The target is Fbxl16, from Pancrustacea.

Target sequence: MQTTNKIEPELSQSLRMHSLPHLTVLSLSGCSKVTDDGVELIAENLQKLRALDLSWCPRITDAALEYIACDLNQLEELTLDR

Starting minibinder sequence: GEEVIEIRNPEIPEDGNLISDAIKMVLKQAESRGSKSAPLRVKDGKNIYDFDLRDNVLIIIKRKQ

Folding the sequences together gives this model.
Amino acid sequence: MQTTNKIEPELSQSLRMHSLPHLTVLSLSGCSKVTDDGVELIAENLQKLRALDLSWCPRITDAALEYIACDLNQLEELTLDR
Amino acid sequence: GEEVIEIRNPEIPEDGNLISDAIKMVLKQAESRGSKSAPLRVKDGKNIYDFDLRDNVLIIIKRKQ
């Protein structure tokens, strides 16, 4: 939590509290407030994702891709349009 | 056209660019699955990259989107 700014806490808490383990497709396209820490939490909790769209997410860096690679072992499509 | 790159016995790269990060994803997914194949498609708005690891050969196909 201390590594995320105020924008991430609501996303982080929802993912931890509700657990969406069955979700296979997620789009965060245009979510300008999503950070690498947010992606880390997504990767840890949504491990059945087959498709993830992070297009137009300016706060995401290569660190997010490392988190994706570590945990999303069912991923078949990643979209990073800019 | 298509550009095709083959990499024999690929290792997890240390670089921090899109292609290197996608290679990391494919190698880690294949390791995690213990599988024969780990297909991944990455779209960056300009190109479509199809990655697949078959045995110890990583195949990368780059096409314009």

All structures and binding changes described here are predictions of a computational model, not experimental observations.

## Candidate 1: N17D+S32V

In the starting binder, loop residue N17 grazes the target's D62, while S32 in helix 1 hydrogen-bonds to and rests against the target's N73. In silico, the N17D+S32V variant's affinity is on par with that of the starting design, which remains the incumbent. D17 makes no lasting contact, and V32 keeps the packing but not the hydrogen bond, suggesting that this bond is dispensable.

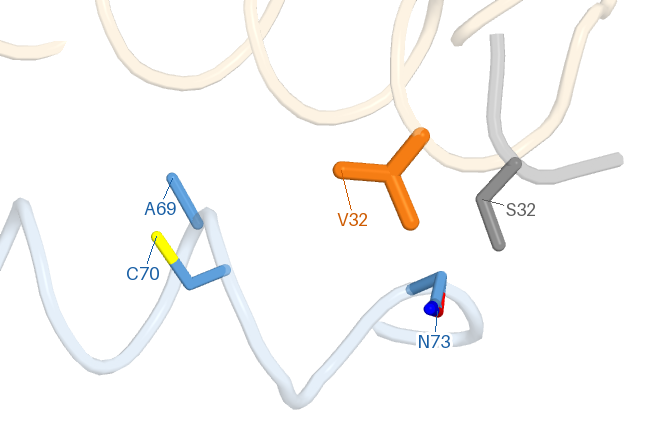
S32V, with the old side chain in gray, the new one in orange, and target residues A69, C70 and N73 in blue. The close-ups each come from a single predicted structure, whose polar contacts are dashed; only those that persist from model to model count as bonds in the text.

## Candidate 2: D21Y+K28R+K43R

In binder helix 1, D21 touches the target's L65 and lies near the like-charged D62, while K28 rests on target A69. In strand 2, K43 forms a salt bridge with target E77, touches T79 and shares backbone hydrogen bonds with L78 and L80. This variant is predicted to be a far stronger binder than the incumbent, and all three swaps are carried forward.

Y21 lies against target D62, L65 and E66, R28 moves to C70, and R43 keeps the lysine's contacts. Binder K24 gains target A69, while M25 loses L65. Removing a charge repulsion plausibly helps, although no swap can be credited alone.

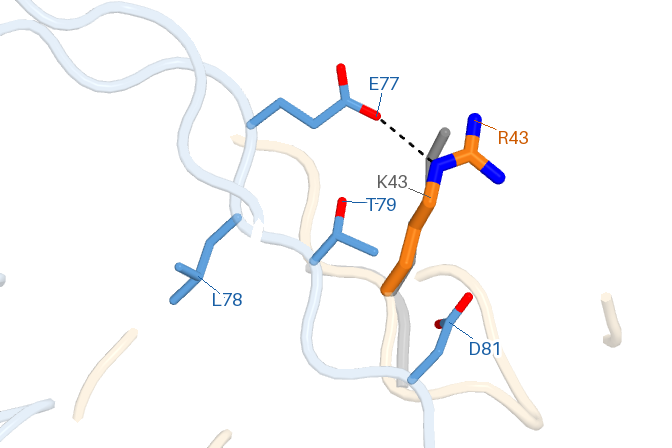
K43R beside target E77, L78, T79 and D81.

## Candidate 3: R28L+L40W

Binder R28 touches target C70, and L40 in strand 2 lies against target E76. Carrying R28L+L40W, the binder is severely impaired in predicted binding relative to the incumbent. The model cannot place it reliably, so there are no new contacts to interpret. The bulky tryptophan may fit poorly beside the paired strands.

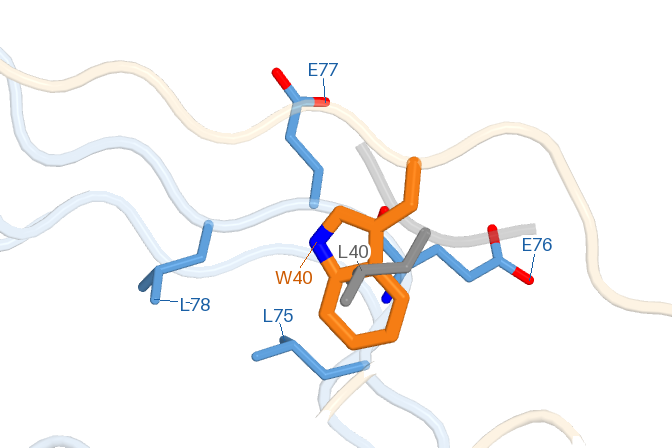
L40W with target residues L75 through L78.

## Candidate 4: Y21R+R43F

Binder Y21 covers target D62, L65 and E66, and R43 forms the salt bridge to target E77. Due to Y21R+R43F, the modelled interaction is badly undermined compared with the incumbent's.

R21 gains a salt bridge to target D62 but leaves E66. F43 keeps the backbone pairing and touches target T79 and D81, but cannot pair with the charge of E77. Binder G45 also loses its hydrogen bond to D81, and R28 replaces K24 against target A69. The new salt bridge apparently cannot offset these losses, and phenylalanine may be a poor match for this acidic stretch.

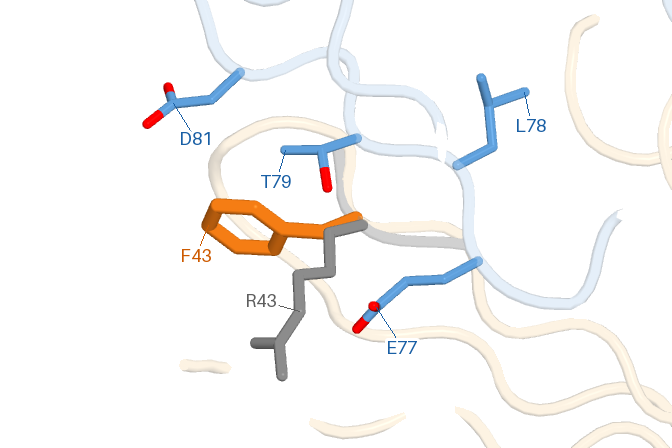
R43F near target E77, L78, T79 and D81.

## Candidate 5: Y21K+R28K+R43K

Lysine replaces three binder residues: Y21, on target D62, L65 and E66; R28, on C70; and R43, paired with E77. Computationally, the binder carrying these swaps binds unfavorably compared with the incumbent. K28 and K43 preserve the arginines' contacts, whereas K21 no longer reaches E66. That loss may contribute, but so may differences between lysine and arginine that the contacts do not reveal.

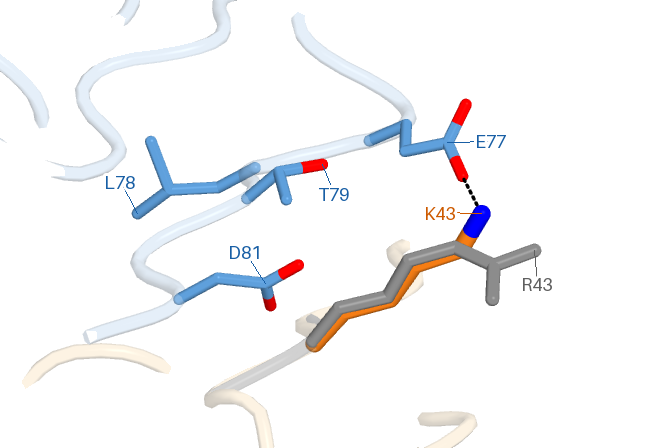
R43K alongside target E77, L78, T79 and D81.

## Candidate 6: P39R+R43H+D44Q

Binder loop residue P39 only brushes target E76, and D44, also in a loop, brushes L80, D81 and R82. Between them, R43 pairs with the target strand and its E77. Introduced into the incumbent, these swaps produce a large predicted loss in binding. No dependable pose emerges. Histidine, shorter than arginine and mostly neutral, may suit the site poorly, and removing proline may loosen the loop.

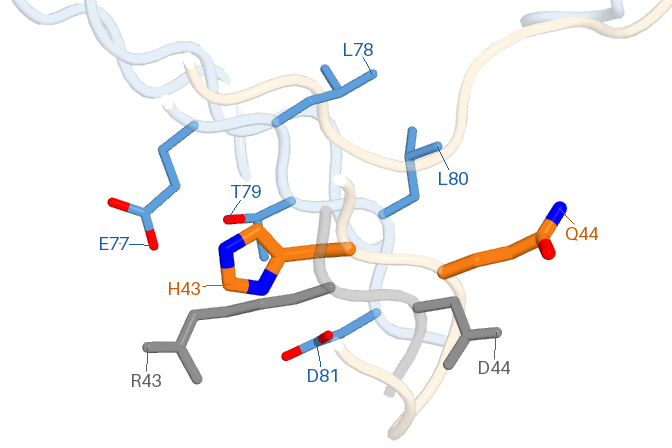
R43H+D44Q overlaid on the incumbent's pose, with target residues E77 through D81.

## Candidate 7: V42S+G45S

V42 in binder strand 2 has marginal contact with target L78, and the backbone of loop residue G45 hydrogen-bonds to target D81. In silico, the V42S+G45S variant's affinity declines sharply relative to the incumbent. Its position on the target is uncertain. Valine favors strands and glycine permits unusual turns, so either serine could disturb the local backbone.

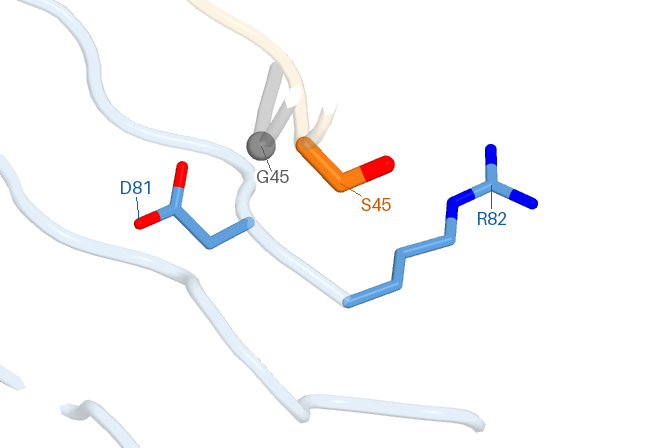
G45S next to target D81 and R82.

## Candidate 8: Y21S+R41N

Binder Y21 lies across target D62, L65 and E66, while R41 in strand 2 makes backbone hydrogen bonds with target E76 and L78. The Y21S+R41N variant is essentially no different from the incumbent in predicted binding and is not kept.

S21 touches only L65, and N41 preserves the backbone bonds. Binder Q65 gains a hydrogen bond to target D81, while K24 loses A69 and R43 loses its salt bridge to E77. The contacts do not readily explain the tie, but neither the tyrosine nor that bridge appears indispensable.

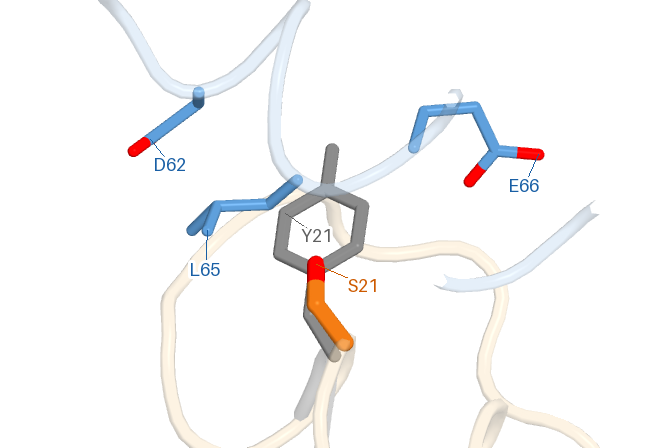
Y21S facing target D62, L65 and E66.

## Candidate 9: L40T+R41W

Binder L40 rests against target E76, and its neighbor R41 pairs with the backbone of E76 and L78. Carrying L40T+R41W, the binder is greatly impaired in modelled binding relative to the incumbent, with no trustworthy pose. Both new residues can make backbone hydrogen bonds, so the cause may be lost leucine packing or added tryptophan bulk.

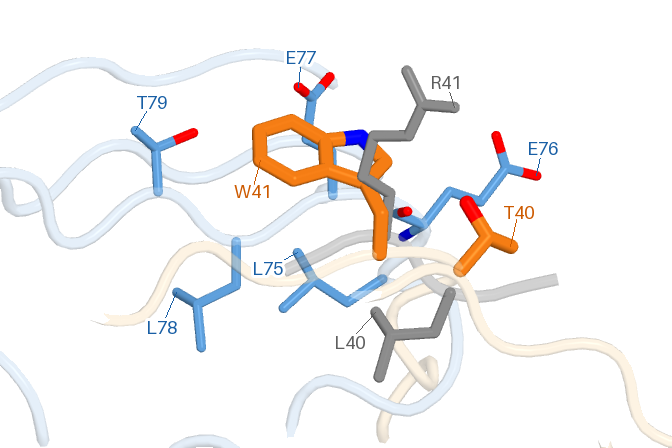
L40T+R41W overlaid on the incumbent's pose, with target residues L75 through T79.

## Candidate 10: R33E+V42A+R43L

R33 in binder helix 1 skims target N73 and Q74, V42 skims L78, and R43 bridges to E77. Due to these three swaps, the predicted interaction is strongly undermined relative to the incumbent. The model finds no convincing placement. Removing two positive charges and adding a negative one may be costly against an acidic surface, and alanine may weaken the strand.

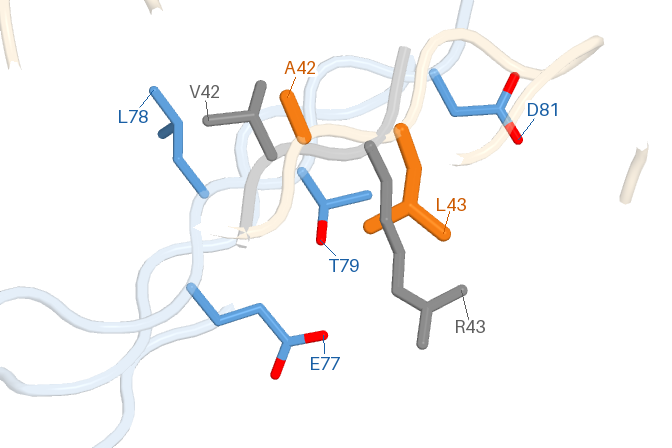
V42A+R43L with target E77, L78, T79 and D81.

## Candidate 11: L18W+D44F

L18 in binder helix 1 sits against target L80, while D44 lightly touches target L80, D81 and R82. Computationally, the binder carrying L18W+D44F binds very unfavorably compared with the incumbent. Two large aromatic groups might crowd the region around L80, but without a reliable pose this remains a guess.

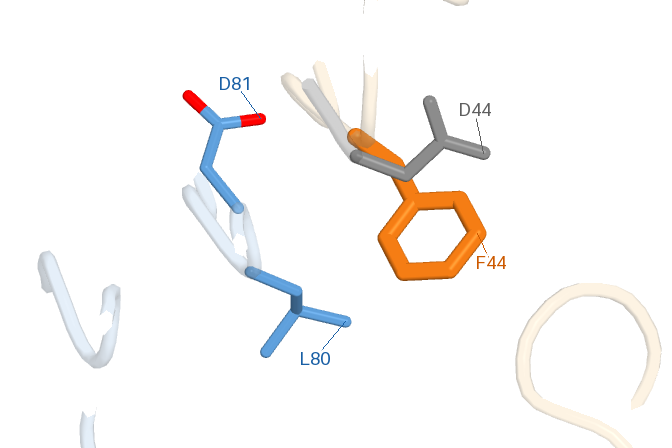
D44F close to target L80 and D81.

## Candidate 12: L40Q+V42A

In binder strand 2, L40 contacts target E76 and V42 just reaches target L78. Introduced into the incumbent, L40Q+V42A produces a large loss in computed binding, and the complex is poorly defined. Alternate side chains on a strand point the same way, so these two may form a hydrophobic surface that supports the binder's own fold.

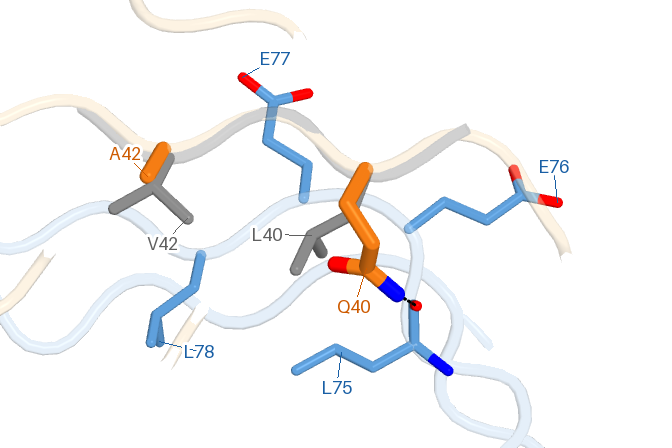
L40Q+V42A opposite target residues L75 through L78.

## Candidate 13: L40F+R43F

Phenylalanine replaces binder L40, which touches target E76, and R43, which engages target E77 through L80. In silico, this variant's affinity falls far below the incumbent's, and no clear binding geometry remains. Candidate 4 retains a pose with R43F, which hints that L40F adds damage, although the two also differ at position 21.

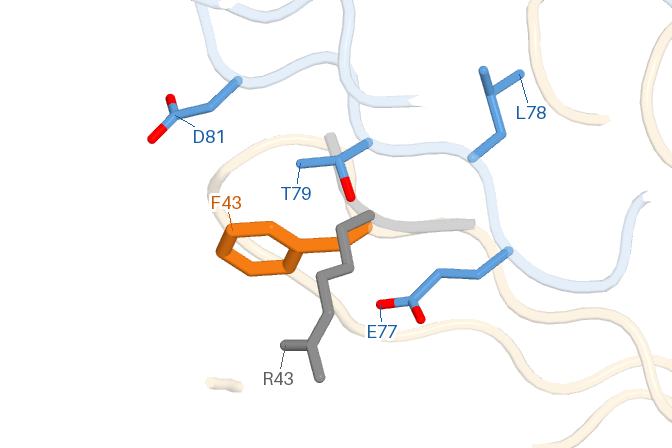
R43F shown with target E77, L78, T79 and D81.

## Candidate 14: Y21T+Q29Y

In binder helix 1, Y21 spans target D62, L65 and E66, while Q29 touches target N73 and hydrogen-bonds to its backbone. The Y21T+Q29Y variant is predicted to be a weaker binder than the incumbent.

T21 retains only L65, and Y29 touches N73 without the hydrogen bond. Binder M25 and R41 gain contacts with target L75 and E77, respectively, while K24 loses A69. Since candidate 8 tolerates a small residue at 21, the missing glutamine bond is a plausible cause.

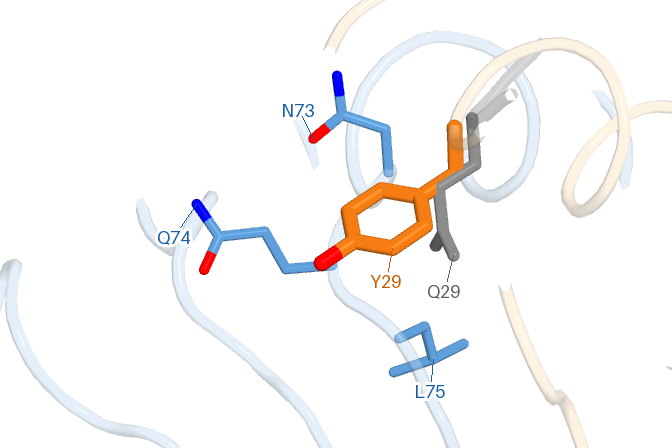
Q29Y beside target N73, Q74 and L75.

## Candidate 15: R28L+Q65N

Binder R28 leans on target C70, and the terminal Q65 grazes target D81. Carrying R28L+Q65N, the binder is about unchanged in predicted binding, so the incumbent stays. L28 only brushes target A69 and C70, and N65 has no persistent contact. The arginine at 28 thus seems to matter little, pointing to L40W as the likelier problem in candidate 3.

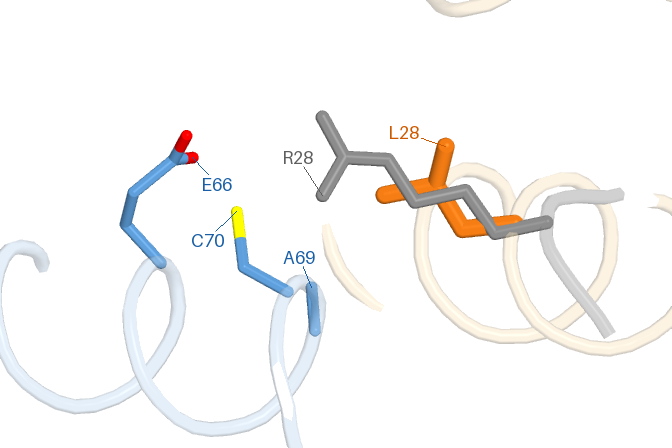
R28L near target E66, A69 and C70.

## Candidate 16: L40K+R41K

Binder L40 lies on target E76, and R41 bonds to the backbone of target E76 and L78. Due to L40K+R41K, the modelled interaction is heavily undermined relative to the incumbent, leaving no credible pose. R41K preserves the charge, and candidate 8 tolerates asparagine there, so suspicion falls on putting a charge in place of hydrophobic L40.

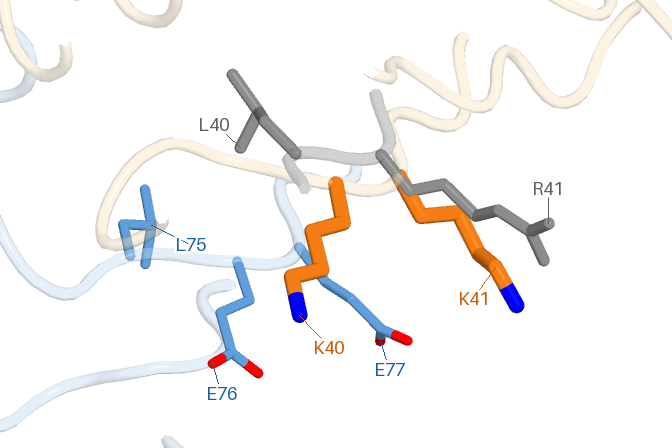
L40K+R41K with target L75, E76 and E77.

## Candidate 17: S20G+S32A

In the incumbent, neither S20 nor S32 of helix 1 holds a stable contact with the target. Computationally, the binder carrying S20G+S32A binds favorably compared with the incumbent and takes its place.

G20 still has no lasting contact, but A32 settles against target N73, and binder R41 gains contact with E77. Alanine favors helices and may fit neatly here. However, valine also touches N73 in candidate 1 without a gain, so that contact alone is an incomplete explanation.

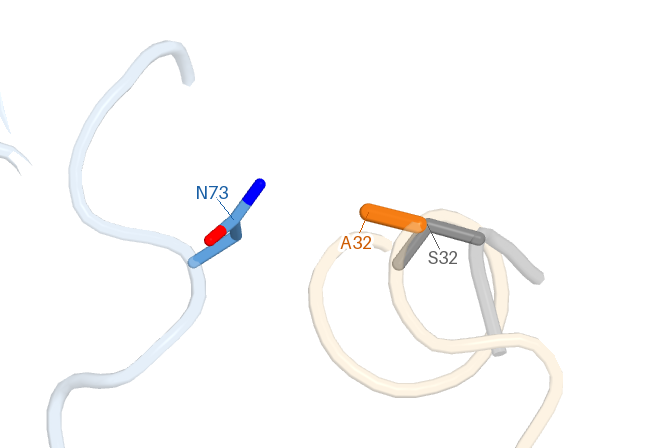
S32A next to target N73.

## Candidate 18: A22G+S35V

Binder A22 lies in helix 1 and S35 in a loop, and neither consistently touches the target. Introduced into the incumbent, A22G+S35V produces a predicted gain in binding, and both swaps are kept. Neither new residue makes a steady target contact, while binder L40 and R41 lose their packing against target L75 and E77, respectively. The contacts do not explain the gain, which may arise within the binder's fold.

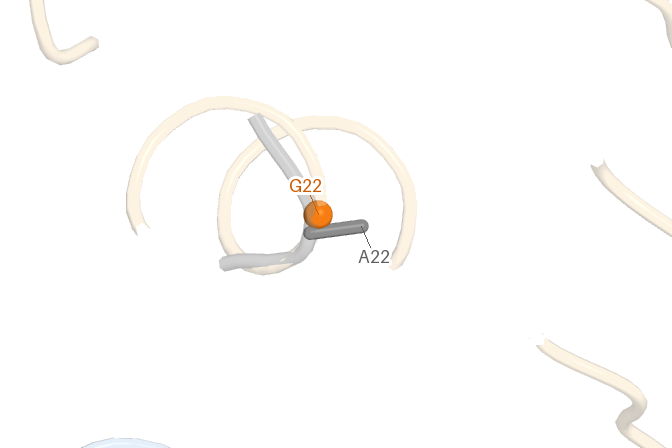
A22G, with no target residue near enough to be drawn.

## What the predictions favor

The best design overall is candidate 18, which carries S20G+D21Y+A22G+K28R+S32A+S35V+K43R and is predicted to bind far better than the starting design.

Final sequence: GEEVIEIRNPEIPEDGNLIGYGIKMVLRQAEARGVKSAPLRVRDGKNIYDFDLRDNVLIIIKRKQ

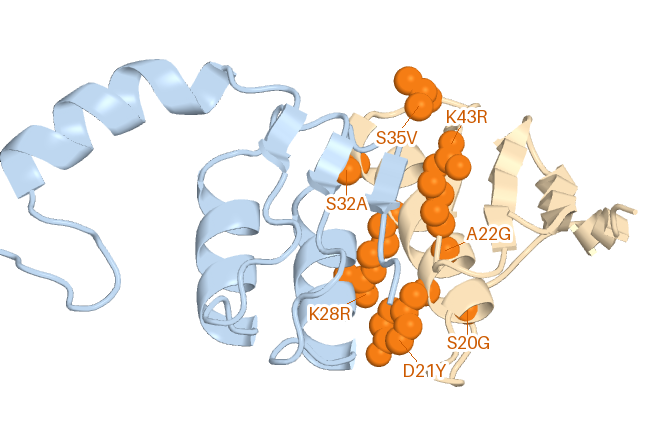
The final complex, with the target in pale blue, the binder in pale orange, and side chains that differ from the start as orange spheres.

The predictions favor a binder that holds this target with a helix and a strand. On the helix, hydrophobic M25 meets target L65, I68, A69 and L78, and positive K24 pairs with E66. The amide of binder Q29 hydrogen-bonds to the target backbone at L72 and L75, and small A32 rests on N73. Tyrosine at 21 covers target D62, L65 and E66, although serine is tolerated in one combination. Binder position 28 appears permissive.

On the strand, binder positions 41 and 43 pair with the backbone of target E76, L78 and L80, and G45 in the following loop bonds to D81. The favored side chains are leucine at 40, valine at 42 and a long, positive one at 43, near target E77.

The predictions argue against an acidic residue at binder position 21, beside target D62. They also argue against replacing binder L40, V42 or G45, removing the charge at 43, or placing large aromatics at both 18 and 44. Every candidate with one of those replacements shows a large predicted loss, but because swaps always come in combination, each position's share remains an inference.